Researcher: A tryptophan near the end of the chain marks this site, with tyrosines and arginines for company. The target is a transposase IS200-like domain-containing protein from Chloroflexota.

Target sequence: MAYDPRIHHRRSIRLQGYDYTQAGAYFITLAAHGREPLFGRVQDGQMHVNTLGKMIAEEWERLERRFPSVELDAFCVMPDHLHAILVLADRGVGGRRAAACEEFGAPVVRSIPTIVRSYKSSVTQRYQILCGRDAPQIWQRNYYEHVIRNAAALERIRRYIIENPARWKG

Starting minibinder, 63 residues: MKLTADAFFEAMLDDKIENGVSPGNSEEEFQRILSKFSPEQVEQLRKENPEVFEWYKKNAYII

Here is the predicted structure of the unmutated complex.
């Protein structure tokens, strides 16, 4: 049962008309279940991750190895959410991957929804190993993304992400 | 004049920069952002991007 990425708009917060298979830069927000401060706390404008927050950061850093088409840009973990910029590389005509890579396993899908789902699953599985049967729900369903269309917007969003702890009022 | 998705995102970003980052998003934040646009622009945004409005109502995090 495969979903066409062009019609999966109800699984994420998306603005109308965007083609998620295009190369580009994407602002991403993932939120904690119930907006609970599951990932740590902010003290004196600085984010202090707990064990789960550390796993969140580590698994984010691994995305480039897991998805060769992904380049990581700005990233920030906050007590109840994270923000990031993902850059997807253009893979050539029609977005088709090299045939050899696709023939040796499940097709590598480079859509943002697939990457986010894989990331959430990795964090959840790792935390369940730590906590056993009492592991809480980690993630709010779905996620938010916004396509970044120019260099000025990219730089502005980078600064916003980096400055999130300093702007925290909670 | 049409309110683009990019213009609305920039207004959300402006609001967070000016007013700070709080746990979650609130109806007050959403209405403050919408107040920067005409009723016609807001209605057009709602018709073309209903997920944004539903996301705020579900107490979701956008930015």
């Amino acid at each position: 049962m495969a979903y066409d990425p062009r019609i999966h708009h109800r699984r994420s917060i998306r603005l109308q008309g965007y083609d998620y298979t295009q190369a580009g830069a994407y602002f991403i927000t993932l939120a904690a279940h119930g907006r609970e401060p599951l990932f740590g706390r902010v003290q004196d404008g600085q984010m202090h991750v707990n064990t789960l927050g550390k796993m969140i950061a580590e698994e984010w850093e691994r995305l480039e190895r897991r998805f060769p088409s992904v380049e990581l840009d700005a990233f920030c973990v906050m007590p109840d959410h994270l923000h990031a910029i993902l850059v997807l590389a253009d893979r050539g005509v029609g977005g088709r991957r090299a045939a050899a890579c696709e023939e040796f396993g499940a097709p590598v899908v480079r859509s943002i929804p697939t990457i986010v789902r894989s990331y959430k699953s990795s964090v959840t599985q790792r935390y369940q190993i730590l906590c056993g049967r009492d592991a809480p729900q980690i993630w709010q369903r779905n996620y938010y993304e916004h396509v970044i269309r120019n260099a000025a917007a990219l730089e502005r969003i980078r600064r916003y992400i980096i400055e999130n702890p300093a702007r925290w009022k909670g | 004049m049409k309110l683009t998705a990019d213009a609305f995102f920039e207004a959300m970003l402006d609001d967070k920069i000016e007013n700070g980052v709080s746990p979650g998003n609130s109806e007050e934040e959403f209405q403050r952002i919408l107040s920067k646009f005409s009723p016609e622009q807001v209605e057009q945004l709602r018709k073309e991007n209903p997920e944004v409005f539903e996301w705020y109502k579900k107490n979701a995090y956008i930015i």

How do they meet?

Modeller: Every structure here is predicted, and every verdict on binding comes from scoring those models rather than from measurement. The binder's first helix lies against the target's Phe27, Tyr144, His146, Arg156 and Tyr160. The following loop runs past that tryptophan, target Trp168, while the fourth helix and tail reach target Tyr143, Arg35 and Thr29.

Researcher: I'll give changes on the binder and their partners on the target. Round one pairs Val21Ile with Lys58Gln. Loop residue Val21 touches Tyr160, Arg167 and Trp168; Lys58, in the fourth helix, has no steady partner.

Modeller: The pair is superior by the score and becomes the parent sequence, the basis for further changes. Ile21 keeps those contacts and the backbone hydrogen bonds to Arg167 and Lys169, and adds Asn164. Gln58 only grazes Gln140. The larger isoleucine may fill space better, though neither change is isolated.

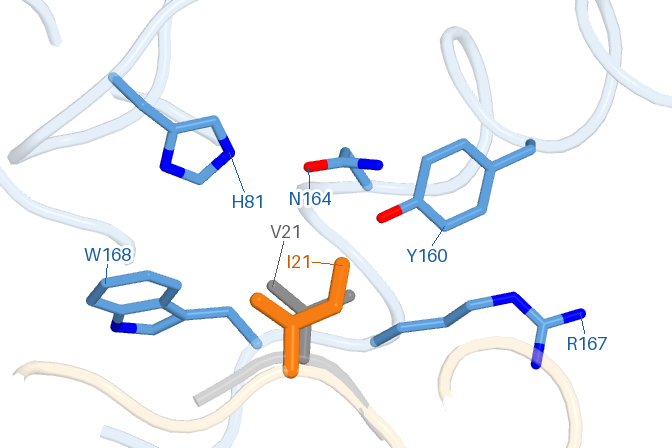
Val21Ile beside Tyr160, Asn164, Arg167 and Trp168, with the old side chain gray, the new one orange and target residues blue. Throughout, dashed lines are the polar contacts of just the one model drawn; the text goes by what most predictions agree on, which may be fewer bonds.

Researcher: What about Pro23Phe, Asn59Tyr and Ile63Leu? Loop residue Pro23 rests against Trp168, Lys169 and Gly170. Asn59 brushes Ala31, Arg35 and Gln140, and the terminal Ile63 hydrogen-bonds through its backbone to His83 and Tyr160.

Modeller: Predicted binding is much weaker, so the parent sequence stays. Phe23 reaches Arg35 and Asp80, Tyr59 hydrogen-bonds to Gln140, and Leu63 meets Phe27 and Tyr144. These contacts don't explain the drop.

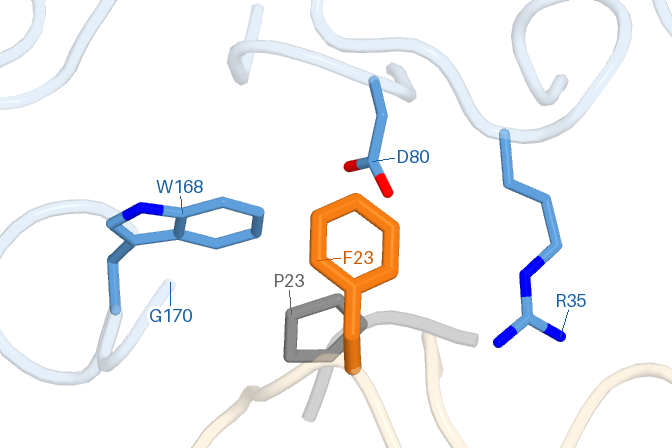
Pro23Phe near Arg35, Asp80 and Trp168, with the old binder laid onto the new pose.

Researcher: Round three tries Leu13Tyr and Asn59His. Leu13, in the first helix, lies against Arg156 and Tyr160, while Asn59 has those same light contacts.

Modeller: This is far inferior by the score, and the binder cannot be placed reliably. Tyrosine may be too bulky for the leucine's space, but the histidine could contribute.

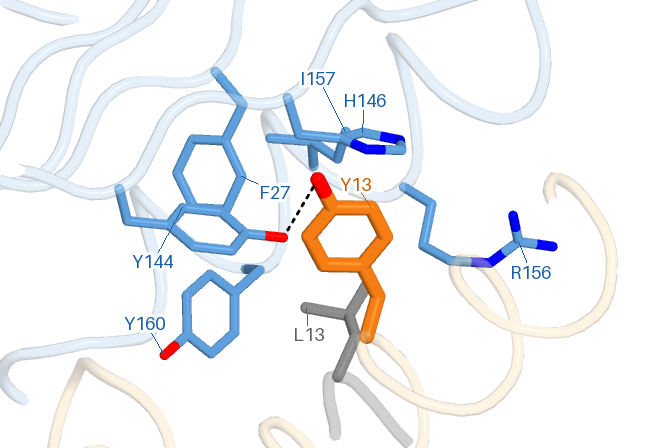
Leu13Tyr among target Phe27, Arg156, Ile157 and Tyr160.

Researcher: And Ser22Tyr with Val52Ser? Ser22 skims Trp168 and Lys169 from the loop, and Val52 grazes Tyr144 from the fourth helix.

Modeller: They are predicted to be tolerated, scoring about the same, and are not kept. Tyr22 leans on Lys169, while Ser52 has no lasting contact. Small gains and losses may cancel.

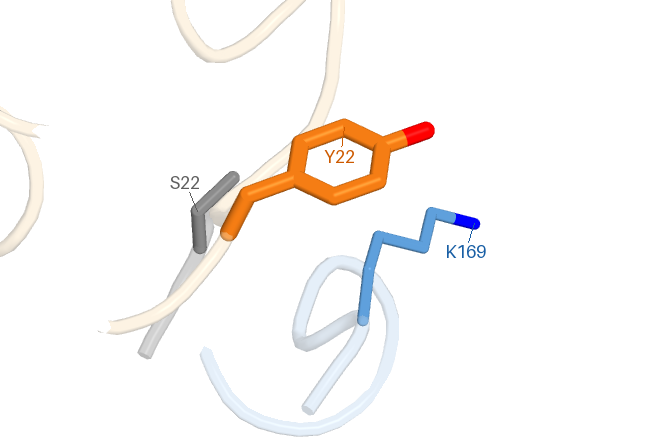
Ser22Tyr beside target Lys169.

Researcher: Round five combines Phe9Leu with Leu13Tyr. In the first helix, Phe9 sits among Phe27, Tyr144, His146 and Ile157, and Leu13 meets Arg156 and Tyr160.

Modeller: The combination is predicted to be severely damaging, again with no dependable placement. Both such rounds share Tyr13, which casts suspicion on it without isolating it.

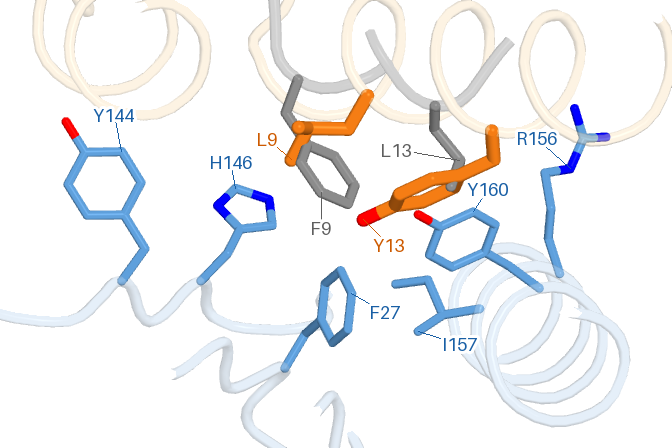
Phe9Leu and Leu13Tyr with target Phe27, Tyr144, His146 and Tyr160.

Researcher: How do Ser22His and Ile62Met fare? Ser22 still skims Trp168 and Lys169; Ile62, in the tail, touches Thr29, Arg35 and His81.

Modeller: Predicted binding is stronger, and both enter the parent sequence. His22 rests on Lys169. Met62 contacts Ala31, Arg35 and His81, and its backbone hydrogen-bonds to His83. Binder Asn59 also gains a hydrogen bond to Gln140. Flexible, unbranched methionine may let the tail settle, although His22 may share the credit.

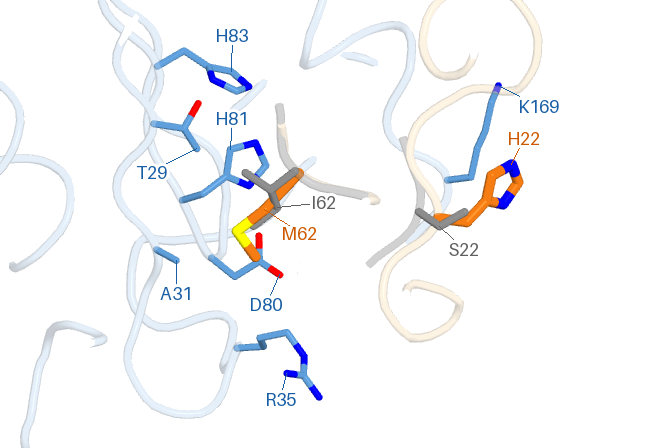
Ile62Met and Ser22His with target Ala31, Arg35, His81, His83 and Lys169.

Researcher: Next come Asp6Ser and Trp55Phe. Asp6, in the first helix, forms a salt bridge with Arg149. Trp55, in the fourth, lies against Tyr143 and Tyr144.

Modeller: The result is inferior by the score. Ser6 merely brushes His146, and Phe55 keeps only Tyr144. Losing the charge pair, the broader ring or both probably accounts for it.

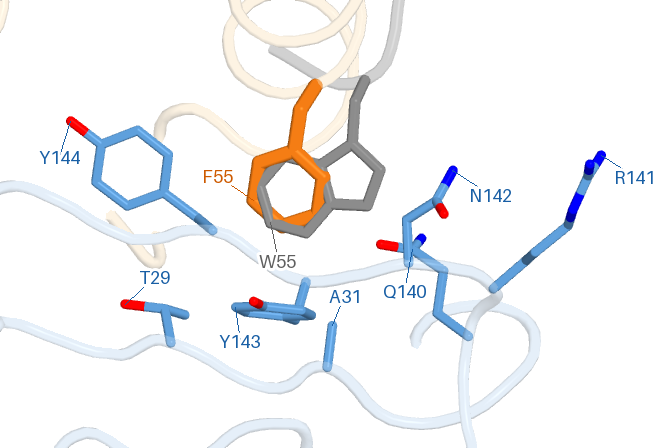
Trp55Phe near target Asn142, Tyr143 and Tyr144.

Researcher: Round eight brings Glu28Lys, Leu34Ser and Tyr56Phe. Glu28 and Leu34, in the second helix, have no steady target partners. Tyr56, in the fourth, touches Tyr144.

Modeller: These are predicted to be advantageous and are carried forward. Lys28 and Ser34 remain off the interface, and Phe56 stays on Tyr144. Binder Asp6 gains a hydrogen bond to His146, Trp55 reaches Thr29, and Ile63's backbone bonds to His83. That suggests a subtle resettling, with no single change clearly responsible.

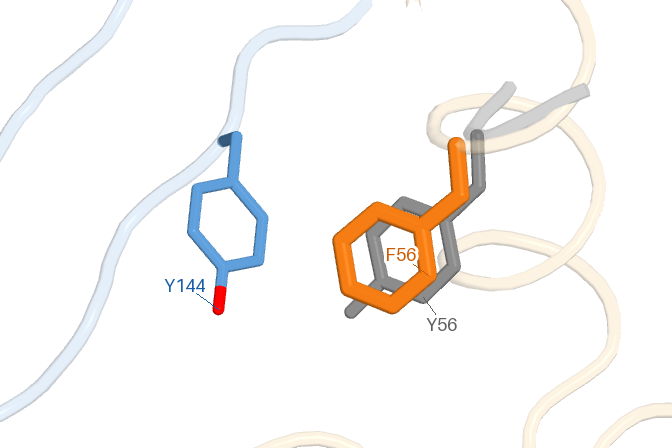
Tyr56Phe beside target Tyr144.

Researcher: What of Phe9Met, Ile17Met and Phe56Ala? Phe9 occupies its largely aromatic pocket, Ile17 in the first helix contacts Arg156 and Arg167, and Phe56 meets Tyr144.

Modeller: Predicted binding is weaker. Met9 lacks the Phe27 and Tyr144 contacts, Met17 lets go of Arg156, and Ala56 has no steady partner. Reduced aromatic packing is a plausible cause.

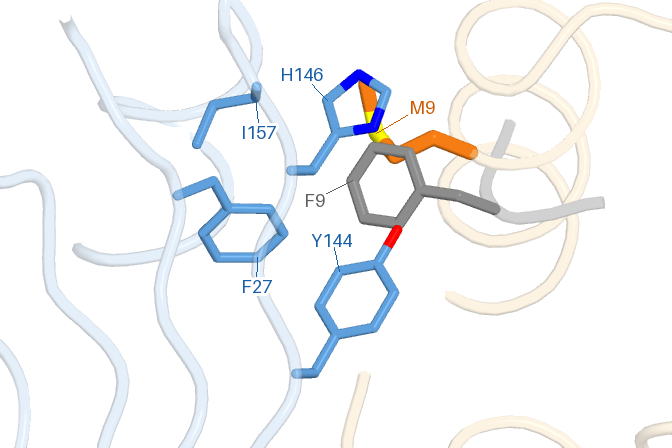
Phe9Met among target Phe27, Tyr144, His146 and Ile157.

Researcher: Round ten pairs Phe9Leu, in that pocket, with Ile63His. Ile63 now touches Tyr144, and its backbone bonds to Thr29 and His83.

Modeller: By the score, it is far inferior to the parent sequence. The binder shifts, with Leu9 against His146 and Arg149, and His63 bonding to Asn142. Disturbing two hydrophobic contacts together may unseat it.

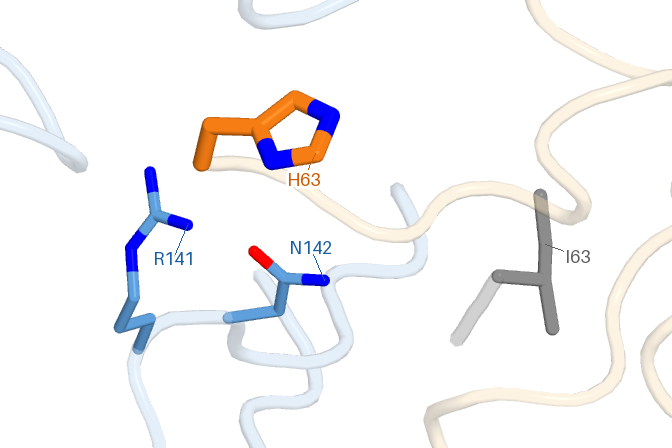
Ile63His near target Arg141 and Asn142, with the old binder laid onto the new pose.

Researcher: And Ile17Ser with Met62Phe? Ile17 lies along Arg156 and Arg167; Met62 meets Ala31, Arg35 and His81 and bonds to His83.

Modeller: That pair is predicted to be damaging. Ser17 keeps the backbone bond to Arg167 but loses the packing. Phe62 touches Thr29, Ala31 and His81, and the tail's bonds to His83 disappear. Either loss could matter.

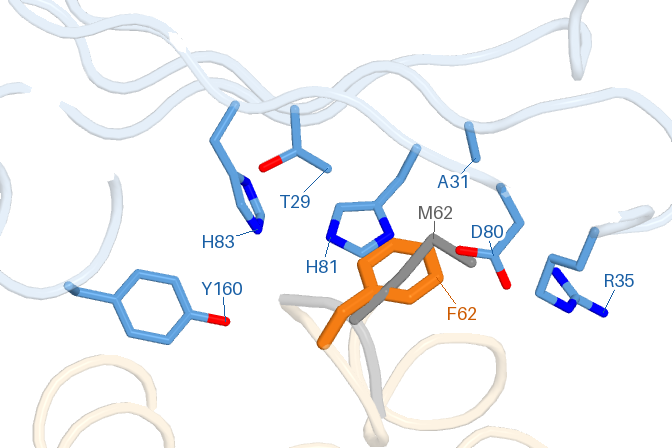
Met62Phe among target Thr29, Ala31, His81 and His83.

Researcher: Round twelve has Val52Ala, Asn59His and Ile63Phe. Val52 grazes Tyr144, Asn59 bonds to Gln140, and Ile63 contacts Thr29, His83 and Tyr144.

Modeller: It comes out inferior by the score. Ala52 loses contact, while His59 keeps Gln140 and adds Arg35. Phe63 stays on Tyr144, but its backbone bonds to Tyr160 instead of Thr29 and His83, perhaps a less favorable seat for the tail.

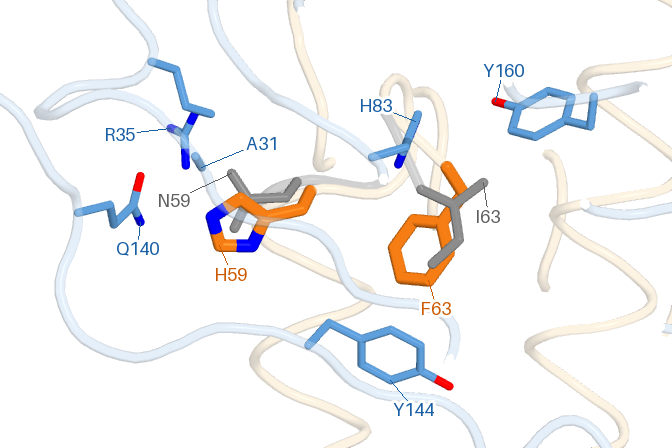
Ile63Phe and Asn59His with target Arg35, Gln140, Tyr144 and Tyr160.

Researcher: What happens with Phe9Thr and Ile17Trp? The phenylalanine fills its pocket, and the isoleucine touches Arg156 and Arg167.

Modeller: Predicted binding is far weaker. Thr9 hydrogen-bonds to Tyr144 but misses Phe27 and Ile157. Trp17 spreads over Arg159, Tyr160 and Arg167. The new contacts may fail to make up for an underfilled pocket, or tryptophan may bring its own cost.

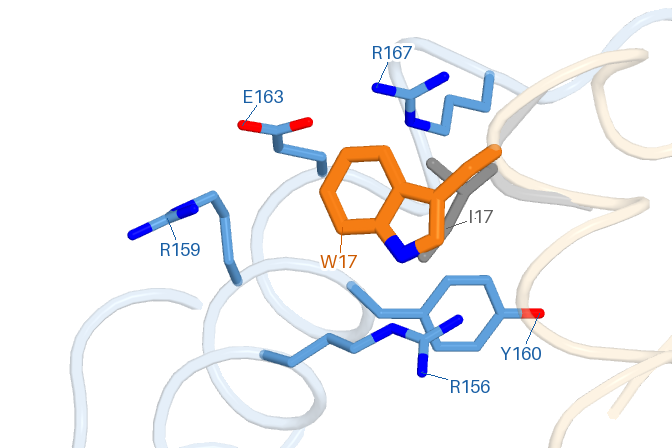
Ile17Trp near target Arg156, Arg159, Tyr160 and Arg167.

Researcher: Round fourteen tries Phe9Ile in the same pocket, with Ile63Met at the tail's contact with Thr29, His83 and Tyr144.

Modeller: Together they are predicted to be very damaging. Ile9 reaches only Tyr144 and His146. Met63 touches Thr29 and Tyr144, with its backbone bonding to Tyr160. Both remain hydrophobic, so shape seems to matter too.

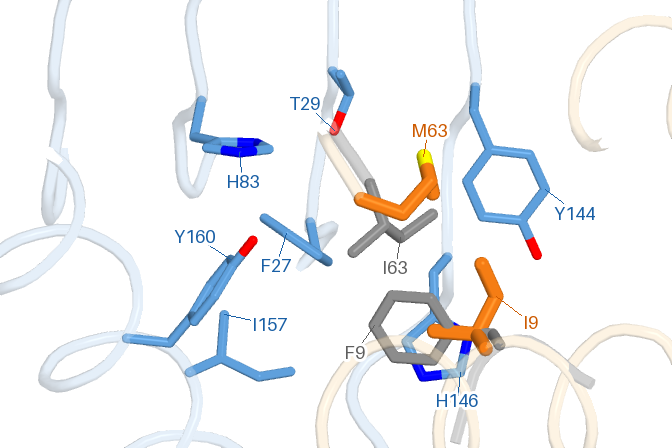
Ile63Met and Phe9Ile with target Phe27, Thr29, Tyr144 and His146.

Researcher: How about Asp6Glu, Ser26Asp and Phe56Leu? Asp6 bonds to His146 and pairs with Arg149, Ser26 in the second helix brushes Arg35, and Phe56 rests on Tyr144.

Modeller: This set is greatly inferior by the score. Glu6 keeps the salt bridge but loses the His146 hydrogen bond, Asp26 gains a salt bridge to Arg35, and Leu56 still touches Tyr144. The lost bond or ring may contribute, but the contacts hardly explain so large a drop.

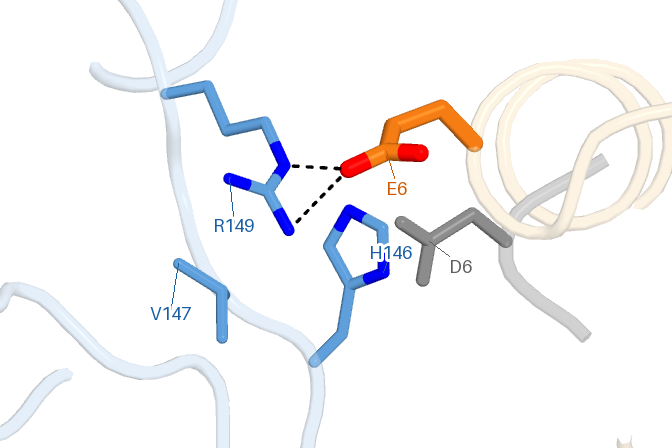
Asp6Glu beside target His146, Val147 and Arg149.

Researcher: Round sixteen pairs Glu10Asn with Gln58Asn. Glu10, in the first helix, forms a salt bridge with Arg156, and Gln58's backbone bonds to Arg35.

Modeller: Predicted binding is essentially unchanged, and the parent sequence stays. Asn10 hydrogen-bonds to Arg156, and Asn58 keeps the backbone bond. Binder Asp14 also pairs with Arg156, which may cushion the lost charge.

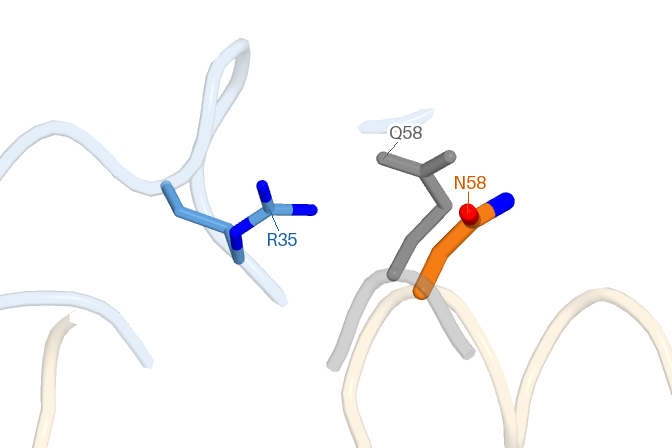
Gln58Asn beside target Arg35.

Researcher: And Phe9Ser with Trp55Leu? Phe9 has its usual pocket, while Trp55 spans Thr29, Asn142, Tyr143 and Tyr144.

Modeller: Much weaker binding is predicted. Ser9 bonds to Tyr144 but leaves the rest of the pocket, and Leu55 retains only Tyr143 and Tyr144. The smaller side chains probably bury too little surface.

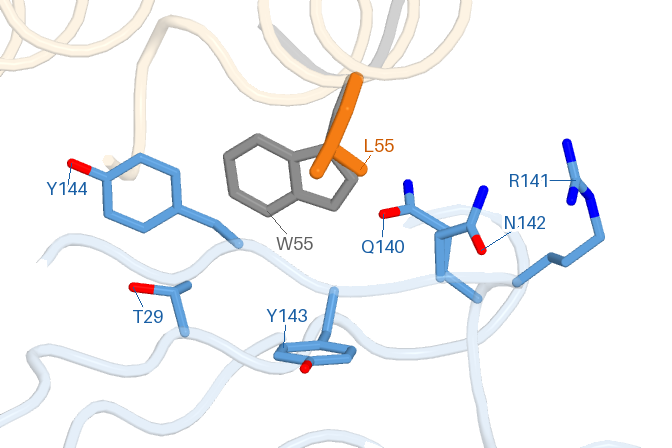
Trp55Leu near target Thr29, Asn142, Tyr143 and Tyr144.

Researcher: Which design stands highest overall?

Modeller: The parent sequence from round eight, which is far superior to the start by the score and has a confidently predicted interface. It carries Val21Ile, Ser22His, Glu28Lys, Leu34Ser, Tyr56Phe, Lys58Gln and Ile62Met.

Final sequence: MKLTADAFFEAMLDDKIENGIHPGNSEKEFQRISSKFSPEQVEQLRKENPEVFEWFKQNAYMI

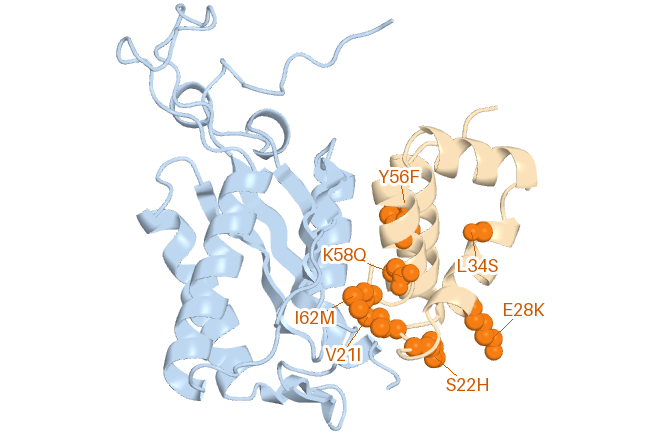
The whole final complex, with the target pale blue, the binder pale orange and side chains that differ from the start as orange spheres.

Researcher: What does this target want from a binder?

Modeller: Because changes come in groups, preferences at single positions are inferences. In the first helix, the predictions favor Phe9 in the pocket of target Phe27, Tyr144, His146 and Ile157; every round replacing it scores lower. They also favor aliphatic Leu13 and Ile17, a short acidic Asp6 facing target His146 and Arg149, and acidic or polar partners for target Arg156.

In the binder's loop, they favor Ile21 and Pro23 against target Trp168, with backbone bonds to its neighbors. Further along, they favor aromatic Trp55 and Phe56 on target Tyr144, then flexible Met62 and aliphatic Ile63, whose backbones bond to target His83. Binder positions 10, 22 and 58 appear more forgiving.

The predictions argue against smaller or polar residues at binder position 9, tyrosine at 13, smaller side chains at 55 and 56, and tail changes that disturb those backbone bonds. An extra hydrogen bond or salt bridge should not be expected to compensate for lost fit.